The nanobody covered a patch on the molybdenum cofactor biosynthesis protein small subunit from Neisseriales where a proline- and glycine-containing loop runs into a helix. Hydrophobic side chains lay in the middle of this surface, with acidic ones around its edges. Every structure and outcome described here came from prediction, and none was measured at the bench.

The target sequence was: MISILYFGVLKQRLQTEHETIEWPGGNGNDLLKLLRARGEEWNDALAEDKIFRIVINKQISPWSAEIPDGAEVGLLPPVTGG

The starting nanobody, numbered sequentially along its chain, was: DVQLVESGGGLVQAGGSLRVSCAASGRTSSLLSMGWFRQAPGKEREFVAAINLIIDRIYYADSVKGRFTISRDSAKNTVYLQMNSLKPEDTAVYYCAAELIGPIRRHTEERSYNYWGQGTQVTVSS

Computed backbone of the complex, before any changes:
Amino acid sequence: MISILYFGVLKQRLQTEHETIEWPGGNGNDLLKLLRARGEEWNDALAEDKIFRIVINKQISPWSAEIPDGAEVGLLPPVTGG
Amino acid sequence: DVQLVESGGGLVQAGGSLRVSCAASGRTSSLLSMGWFRQAPGKEREFVAAINLIIDRIYYADSVKGRFTISRDSAKNTVYLQMNSLKPEDTAVYYCAAELIGPIRRHTEERSYNYWGQGTQVTVSS
Repeated sequence: MISILYFGVLKQRLQTEHETIEWPGGNGNDLLKLLRARGEEWNDALAEDKIFRIVINKQISPWSAEIPDGAEVGLLPPVTGG
Repeated sequence: DVQLVESGGGLVQAGGSLRVSCAASGRTSSLLSMGWFRQAPGKEREFVAAINLIIDRIYYADSVKGRFTISRDSAKNTVYLQMNSLKPEDTAVYYCAAELIGPIRRHTEERSYNYWGQGTQVTVSS
């Protein structure tokens, strides 16, 4: 199991702030691909230009980092305008 | 609407090798993963290997790591299981299974899979 937290506009677009999934194993890029595969709304909300950072167990991580079982994963969108 | 057909089973001596295949047909664009399970006489069906078709990750049961290799040919919608260093304990009916895109689940559990083949017998003699 892993926990996923959706921040900012992602929370609103996906109408969820938190979920727990049975994690088959993989890295941050794998997680994005699996979430995008859920459907058109997920694919659009998590498009490459609409996602900024992954936080694994409270550490900002590269997208290539493995997500261990039991992890807490944060998905952060870009800030607006700057 | 997905059909799975296993082939390649047979009789082989301990220490030998065998390759089984699973051809998927029908609505294969909706598949998330494909995997192999096996059931020996008097035992429950157990996980062997799987491949996630979206992310190309491969998963093995501990009992087969280093001996079995799962691979796929996406042009043919076919998944292969190369079984090396076979032991009598590997004797079982080998089932191909396919998981549809849907809830994200572990690929090691039977309940994750929506379609099953009829199985192919693998017998490893001592």

At the outset, the nanobody's CDR2 set I54 and I55 against the target helix around K33 and L34. Its R57 formed salt bridges with target D30 and E66, and its Y59 lay on target P24 while hydrogen bonding to the backbone of G25. From CDR3, I104 nestled among target I21, P24 and L34, and H107 also met P24. Binder R106 and R111 paired with target D69 and E22, respectively, while binder E109 sat near the like charge of E22.

The first trial, I101L+R106K in CDR3, gave a predicted gain over the starting design. Leucine at 101 only grazed target A37, as isoleucine had. Lysine at 106 preserved the salt bridge to target D69, and the arginine's packing against E22 gave way to a backbone hydrogen bond with that residue. The new bond may have helped, but neither replacement was tested alone. Both were carried into the running best.

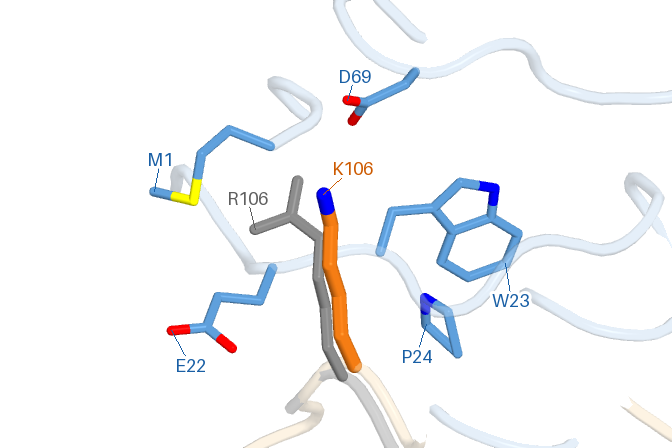
R106K near target E22, W23, P24 and D69, with the old side chain in gray, the new one in orange and target residues in blue. Each close-up shows one of several predicted models, with close polar atoms joined by dashes; the text goes by what most predictions agree on, which may be fewer bonds.

With I104K, predicted affinity decreased sharply. The isoleucine had occupied the hydrophobic spot formed by target I21, P24 and L34, and the lysine variant could not be placed on the target with confidence. Shielding a charged amine from water among such neighbors would probably be costly.

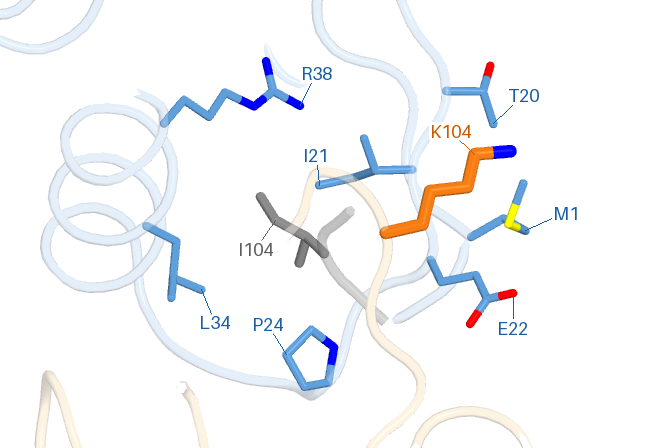
I104K laid onto the earlier design's pose, near target I21, P24 and L34.

R57S, in CDR2, brought a large predicted loss. Arginine had lain across target G26 to reach the carboxylates of D30 and E66, whereas serine left the complex without a reliable orientation. A short, neutral side chain could presumably supply neither the reach nor the charge for this acidic edge.

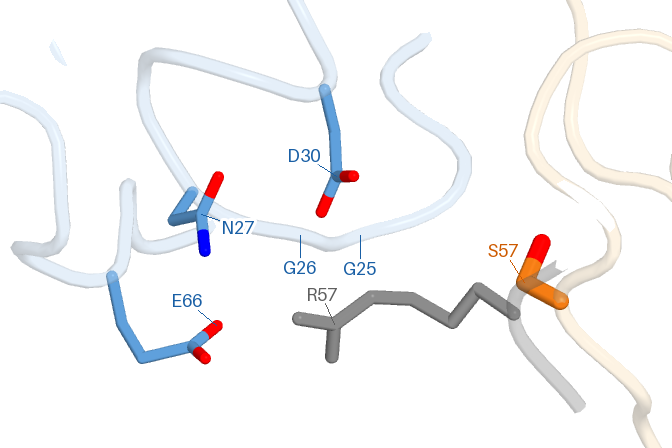
R57S beside target G26, D30 and E66.

The next trial, L101Y, decreased predicted affinity. Where the binder's leucine had only brushed target A37, tyrosine rested against it and hydrogen bonded to the backbone of target L34. These added contacts did not explain the loss, although fitting a large ring beside the helix may have carried a cost of its own.

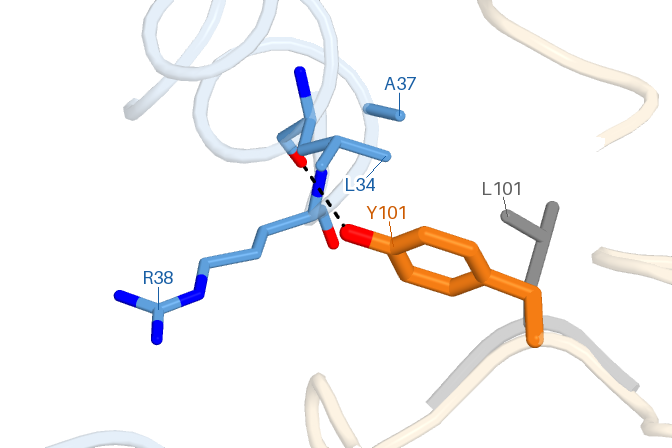
L101Y beside target L34, A37 and R38.

R57K resulted in a predicted loss. Lysine lay along target G25 and G26 but made no salt bridge to D30 or E66, and binder K106 lost its backbone hydrogen bond to target E22. Positive charge alone was evidently insufficient. Arginine's longer side chain and broad guanidinium group were probably better suited to spanning the acids.

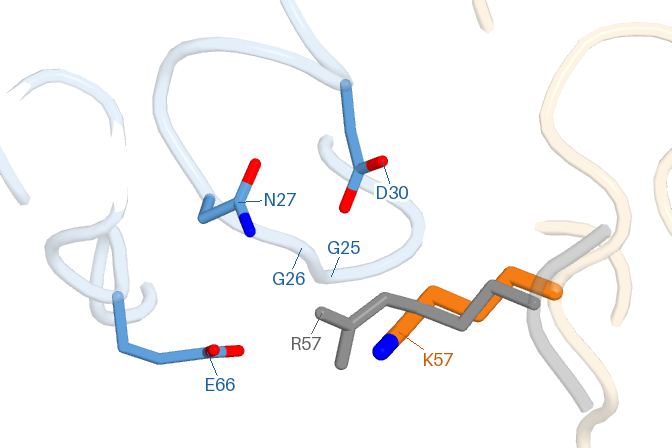
R57K near target G25, G26, D30 and E66.

For I104Y, the predicted loss was large. The isoleucine's fit against target I21, P24 and L34 gave way to an uncertain binding arrangement. Tyrosine offers plenty of nonpolar surface, but its rigid ring and hydroxyl may have been too much for a space that suited a compact aliphatic group.

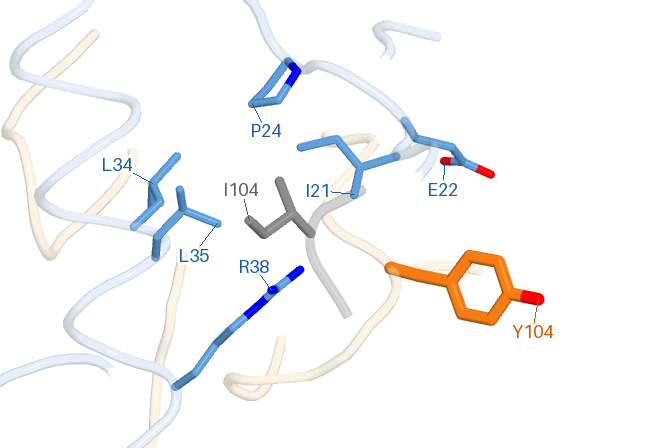
I104Y superimposed on the earlier design's pose, among target I21, P24, L34 and R38.

R57M+Y59W, both in CDR2, lowered predicted affinity steeply, and no dependable complex emerged. Methionine had no charge with which to replace the arginine's salt bridges to target D30 and E66. Tryptophan lacked the hydroxyl of the tyrosine, which had covered target P24 and bonded to the G25 backbone. The other replacements at 57 suggested that losing arginine could have been enough, so the effect of tryptophan remained unknown.

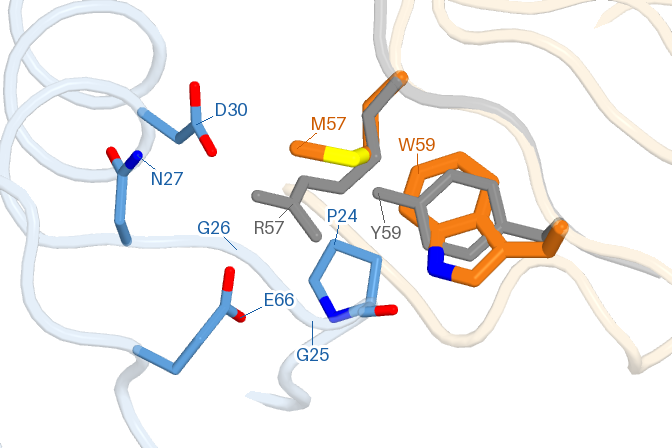
R57M+Y59W laid onto the earlier design's pose, near target P24, G25, D30 and E66.

I104V produced a large predicted loss. Valine still touched target P24 and L34 but no longer reached I21, while binder R57 picked up contact with target G25. Being just one methylene smaller than isoleucine, valine probably left the hydrophobic spot underfilled, which suggested a close fit at this position.

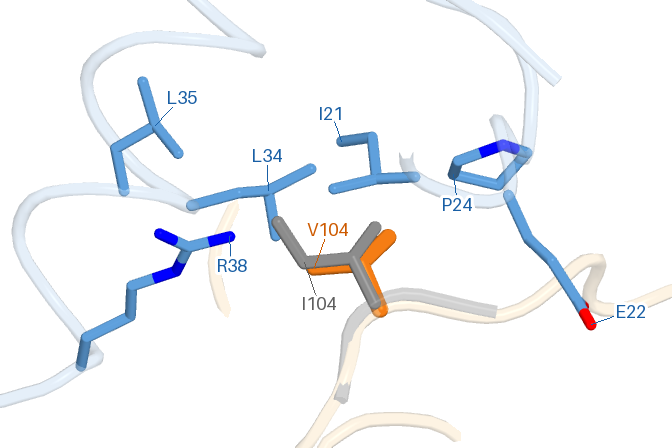
I104V among target I21, P24 and L34.

Predicted affinity fell a long way with I55N. This CDR2 isoleucine had leaned on target D30, K33 and L34 along the helix, and with asparagine the nanobody had no convincing placement. The polar amide was perhaps a poor match for the leucine and the aliphatic stem of the lysine.

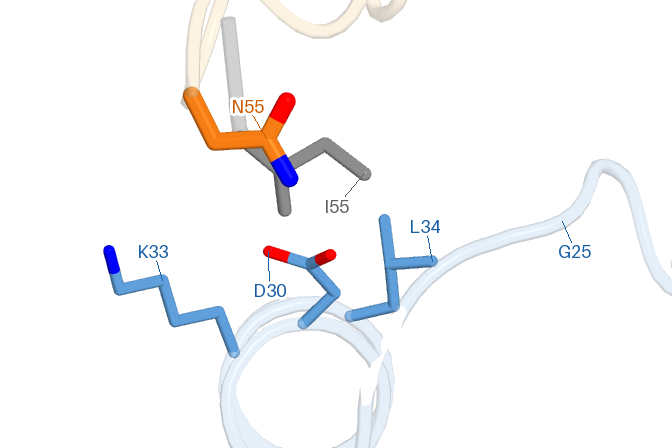
I55N overlaid on the earlier design's pose, beside target D30, K33 and L34.

I104M came out as a predicted loss. Methionine retained the isoleucine's contacts with target P24 and L34 and gave up the one with I21. It was hydrophobic and of similar size, but its flexible, unbranched chain may have filled the space less snugly.

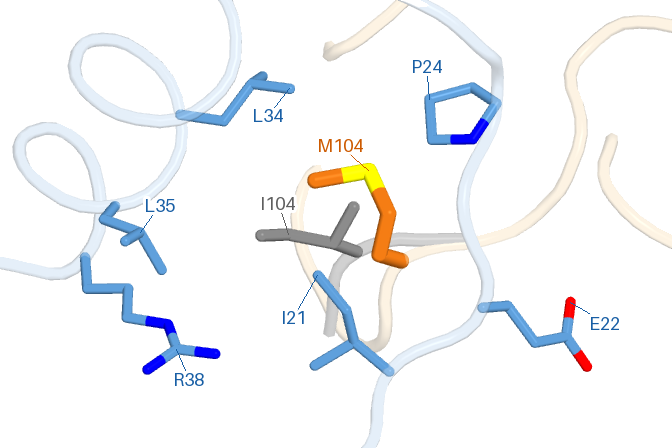
I104M near target I21, P24 and L34.

With I55T, predicted affinity increased. Threonine met the same target residues as isoleucine, D30, K33 and L34, so the contacts did not reveal why. One possibility was that it kept the beta-branched shape and a methyl group, which asparagine lacked, while being smaller and more comfortable than isoleucine beside charged neighbors. T55 joined the running best.

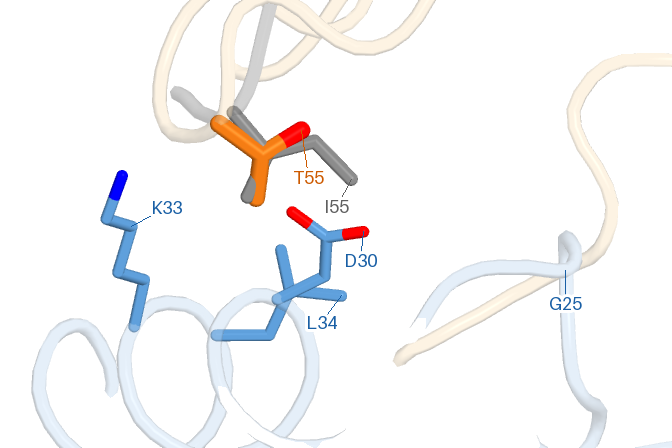
I55T against target D30, K33 and L34.

T55R then caused a large predicted loss. Threonine had sat close against target D30, K33 and L34, but the arginine variant found no trustworthy position. Although D30 offered an opposite charge, the long side chain would probably have crowded the helix and brought positive charge near K33.

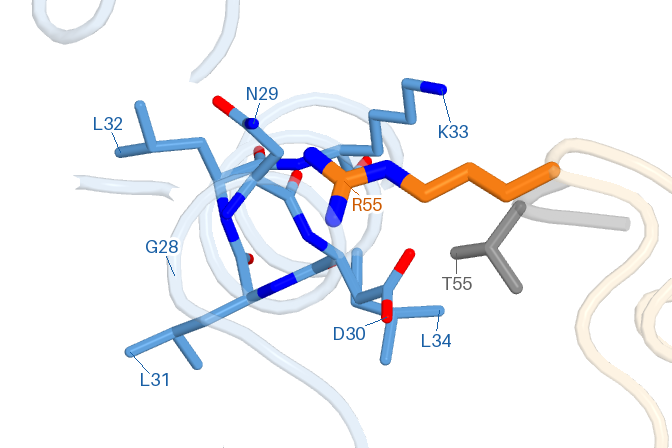
T55R laid onto the earlier design's pose, near target D30, K33 and L34.

I104L left predicted affinity essentially unchanged. Leucine held on to target P24 and L34 and exchanged I21 for W23. Elsewhere, binder I54 gained contact with target L34, and binder K106 lost its backbone hydrogen bond to E22. Touching I21 was therefore dispensable, apparently provided that a branched side chain of isoleucine's size filled the site. The running best kept isoleucine.

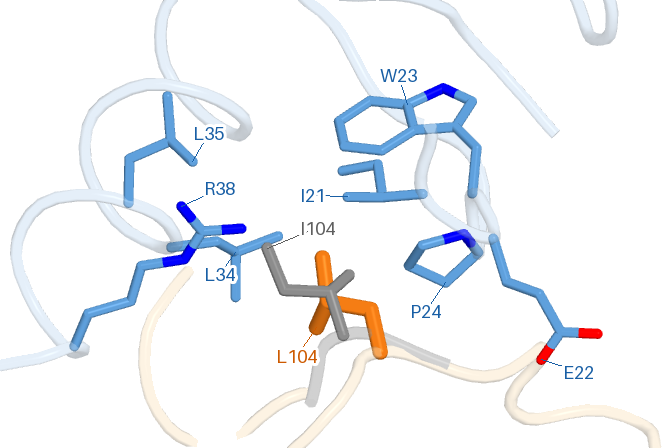
I104L among target I21, W23, P24 and L34.

R105K, in CDR3, made no appreciable difference to predicted affinity. The arginine had rested against target E22, whereas lysine only skimmed E22 and P24, and neighboring binder K106 lost its salt bridge to target D69. Neither of the lost interactions seemed to contribute much. The replacement was not carried forward.

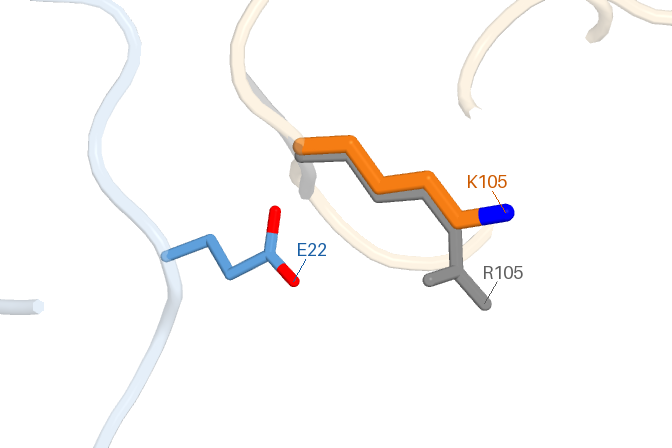
R105K beside target E22.

A large predicted loss followed R57P. The arginine's contact with target G26 and its salt bridges to D30 and E66 gave way to a complex that could not be modelled confidently. Proline removed both charge and reach, and its ring may also have strained the CDR2 backbone.

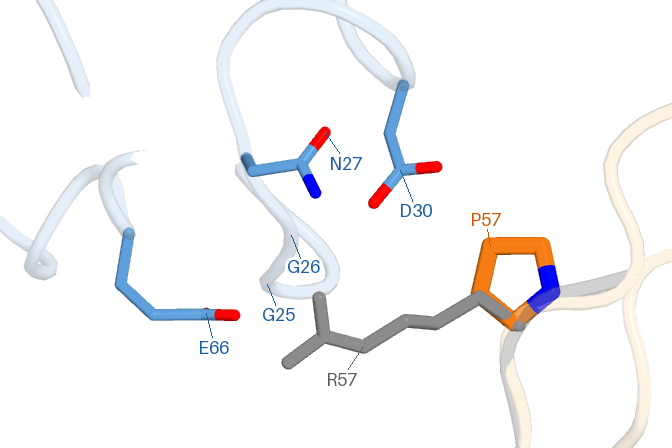
R57P superimposed on the earlier design's pose, near target G26, D30 and E66.

L32S, in the binder's CDR1, yielded a predicted gain. The leucine had made only glancing contact with target L34, and serine had no lasting contact at all. Binder I54, however, gained packing against target L34 and A37, while R105 came away from target E22 and K106 lost its salt bridge to D69. The benefit was plausibly indirect, with the smaller residue letting CDR2 settle against the helix. S32 became part of the running best.

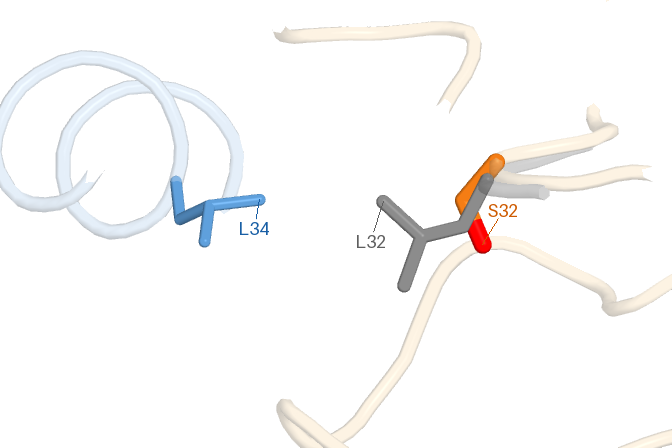
L32S near target L34.

R57A decreased predicted affinity greatly, leaving the nanobody's placement unresolved. A methyl group could not extend over target G26 to D30 and E66 as arginine had. Since alanine is usually easy on a backbone, the result pointed again to the missing arginine side chain as the likely cause.

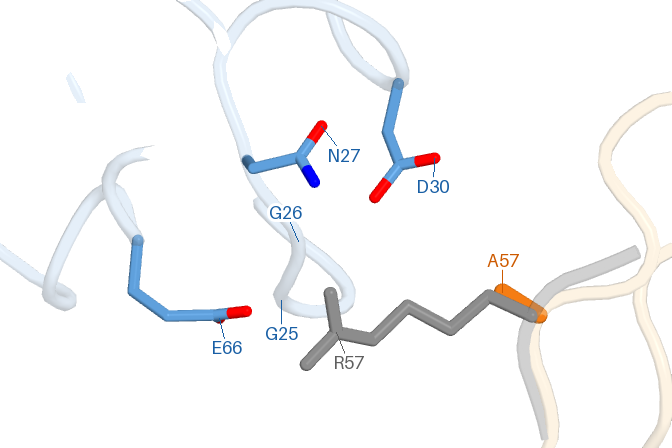
R57A overlaid on the earlier design's pose, beside target G26, D30 and E66.

For K106D, predicted affinity dropped heavily, and the variant had no credible docked arrangement. By this stage the lysine's only steady interaction was its backbone hydrogen bond to target E22, which aspartate could in principle have kept. The likelier trouble was repulsion from a new negative charge close to target E22 and D69.

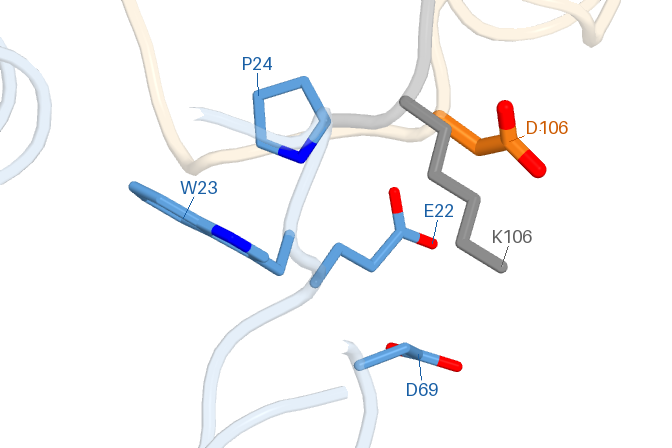
K106D laid onto the earlier design's pose, near target E22 and D69.

T55I+H107S gave a large predicted loss. The restored isoleucine touched target D30, K33 and L34 just as threonine had, while serine in CDR3 gave up the histidine's contact with target P24. Binder Y59 came off target G25 and moved its hydrogen bond to the P24 backbone, and binder R105 returned to target E22. Isoleucine had already fared worse than threonine at 55, and uncovering the proline may have added to the cost, but the trial could not apportion the loss.

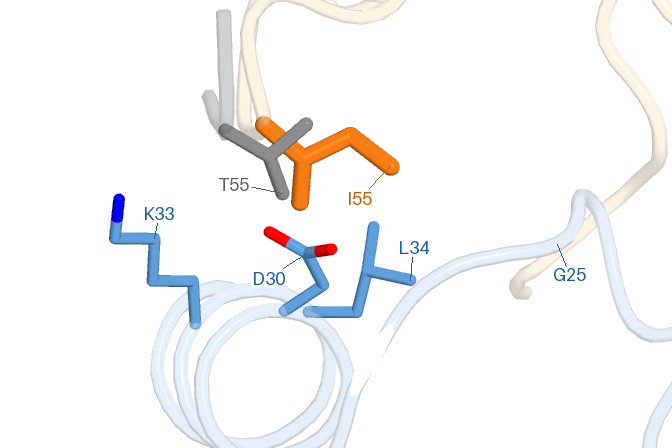
T55I beside target D30, K33 and L34.

The best design overall was thus the one reached with L32S, carrying L32S+I55T+I101L+R106K. It showed a large predicted gain over the start, and its interface was modelled with confidence.

Its sequence was: DVQLVESGGGLVQAGGSLRVSCAASGRTSSLSSMGWFRQAPGKEREFVAAINLITDRIYYADSVKGRFTISRDSAKNTVYLQMNSLKPEDTAVYYCAAELLGPIRKHTEERSYNYWGQGTQVTVSS

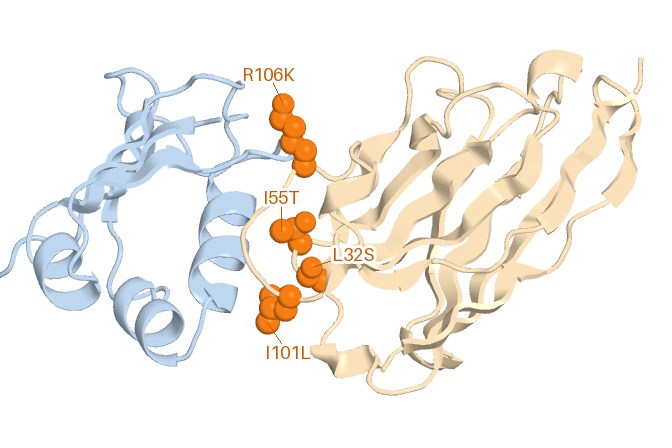
The whole final complex, with the target in pale blue, the binder in pale orange and side chains that differ from the start as orange spheres.

Taken together, the predictions favored a binder that closely fitted the hydrophobic center of this patch and answered its acidic edges with positive charge. Binder position 104 needed a branched aliphatic residue, isoleucine or leucine, against target P24 and L34, with smaller, unbranched, aromatic and charged alternatives all faring worse. Position 57 needed arginine to span target D30 and E66, and even lysine fell short. Along the target helix, the predictions preferred threonine at binder 55 to isoleucine, and strongly to asparagine or arginine. They also preferred serine to leucine at binder 32, possibly because it let I54 lie across target K33, L34 and A37.

Around the target loop, the best design kept binder Y59 on P24 and G25, H107 on P24, and R111 paired with E22, though none of these was tested alone. Binder 105 accepted either arginine or lysine, and 106 carried lysine. The predictions argued against an acid at 106, near target E22 and D69, and against tyrosine at 101, where extra contact with the helix had come with lower predicted affinity.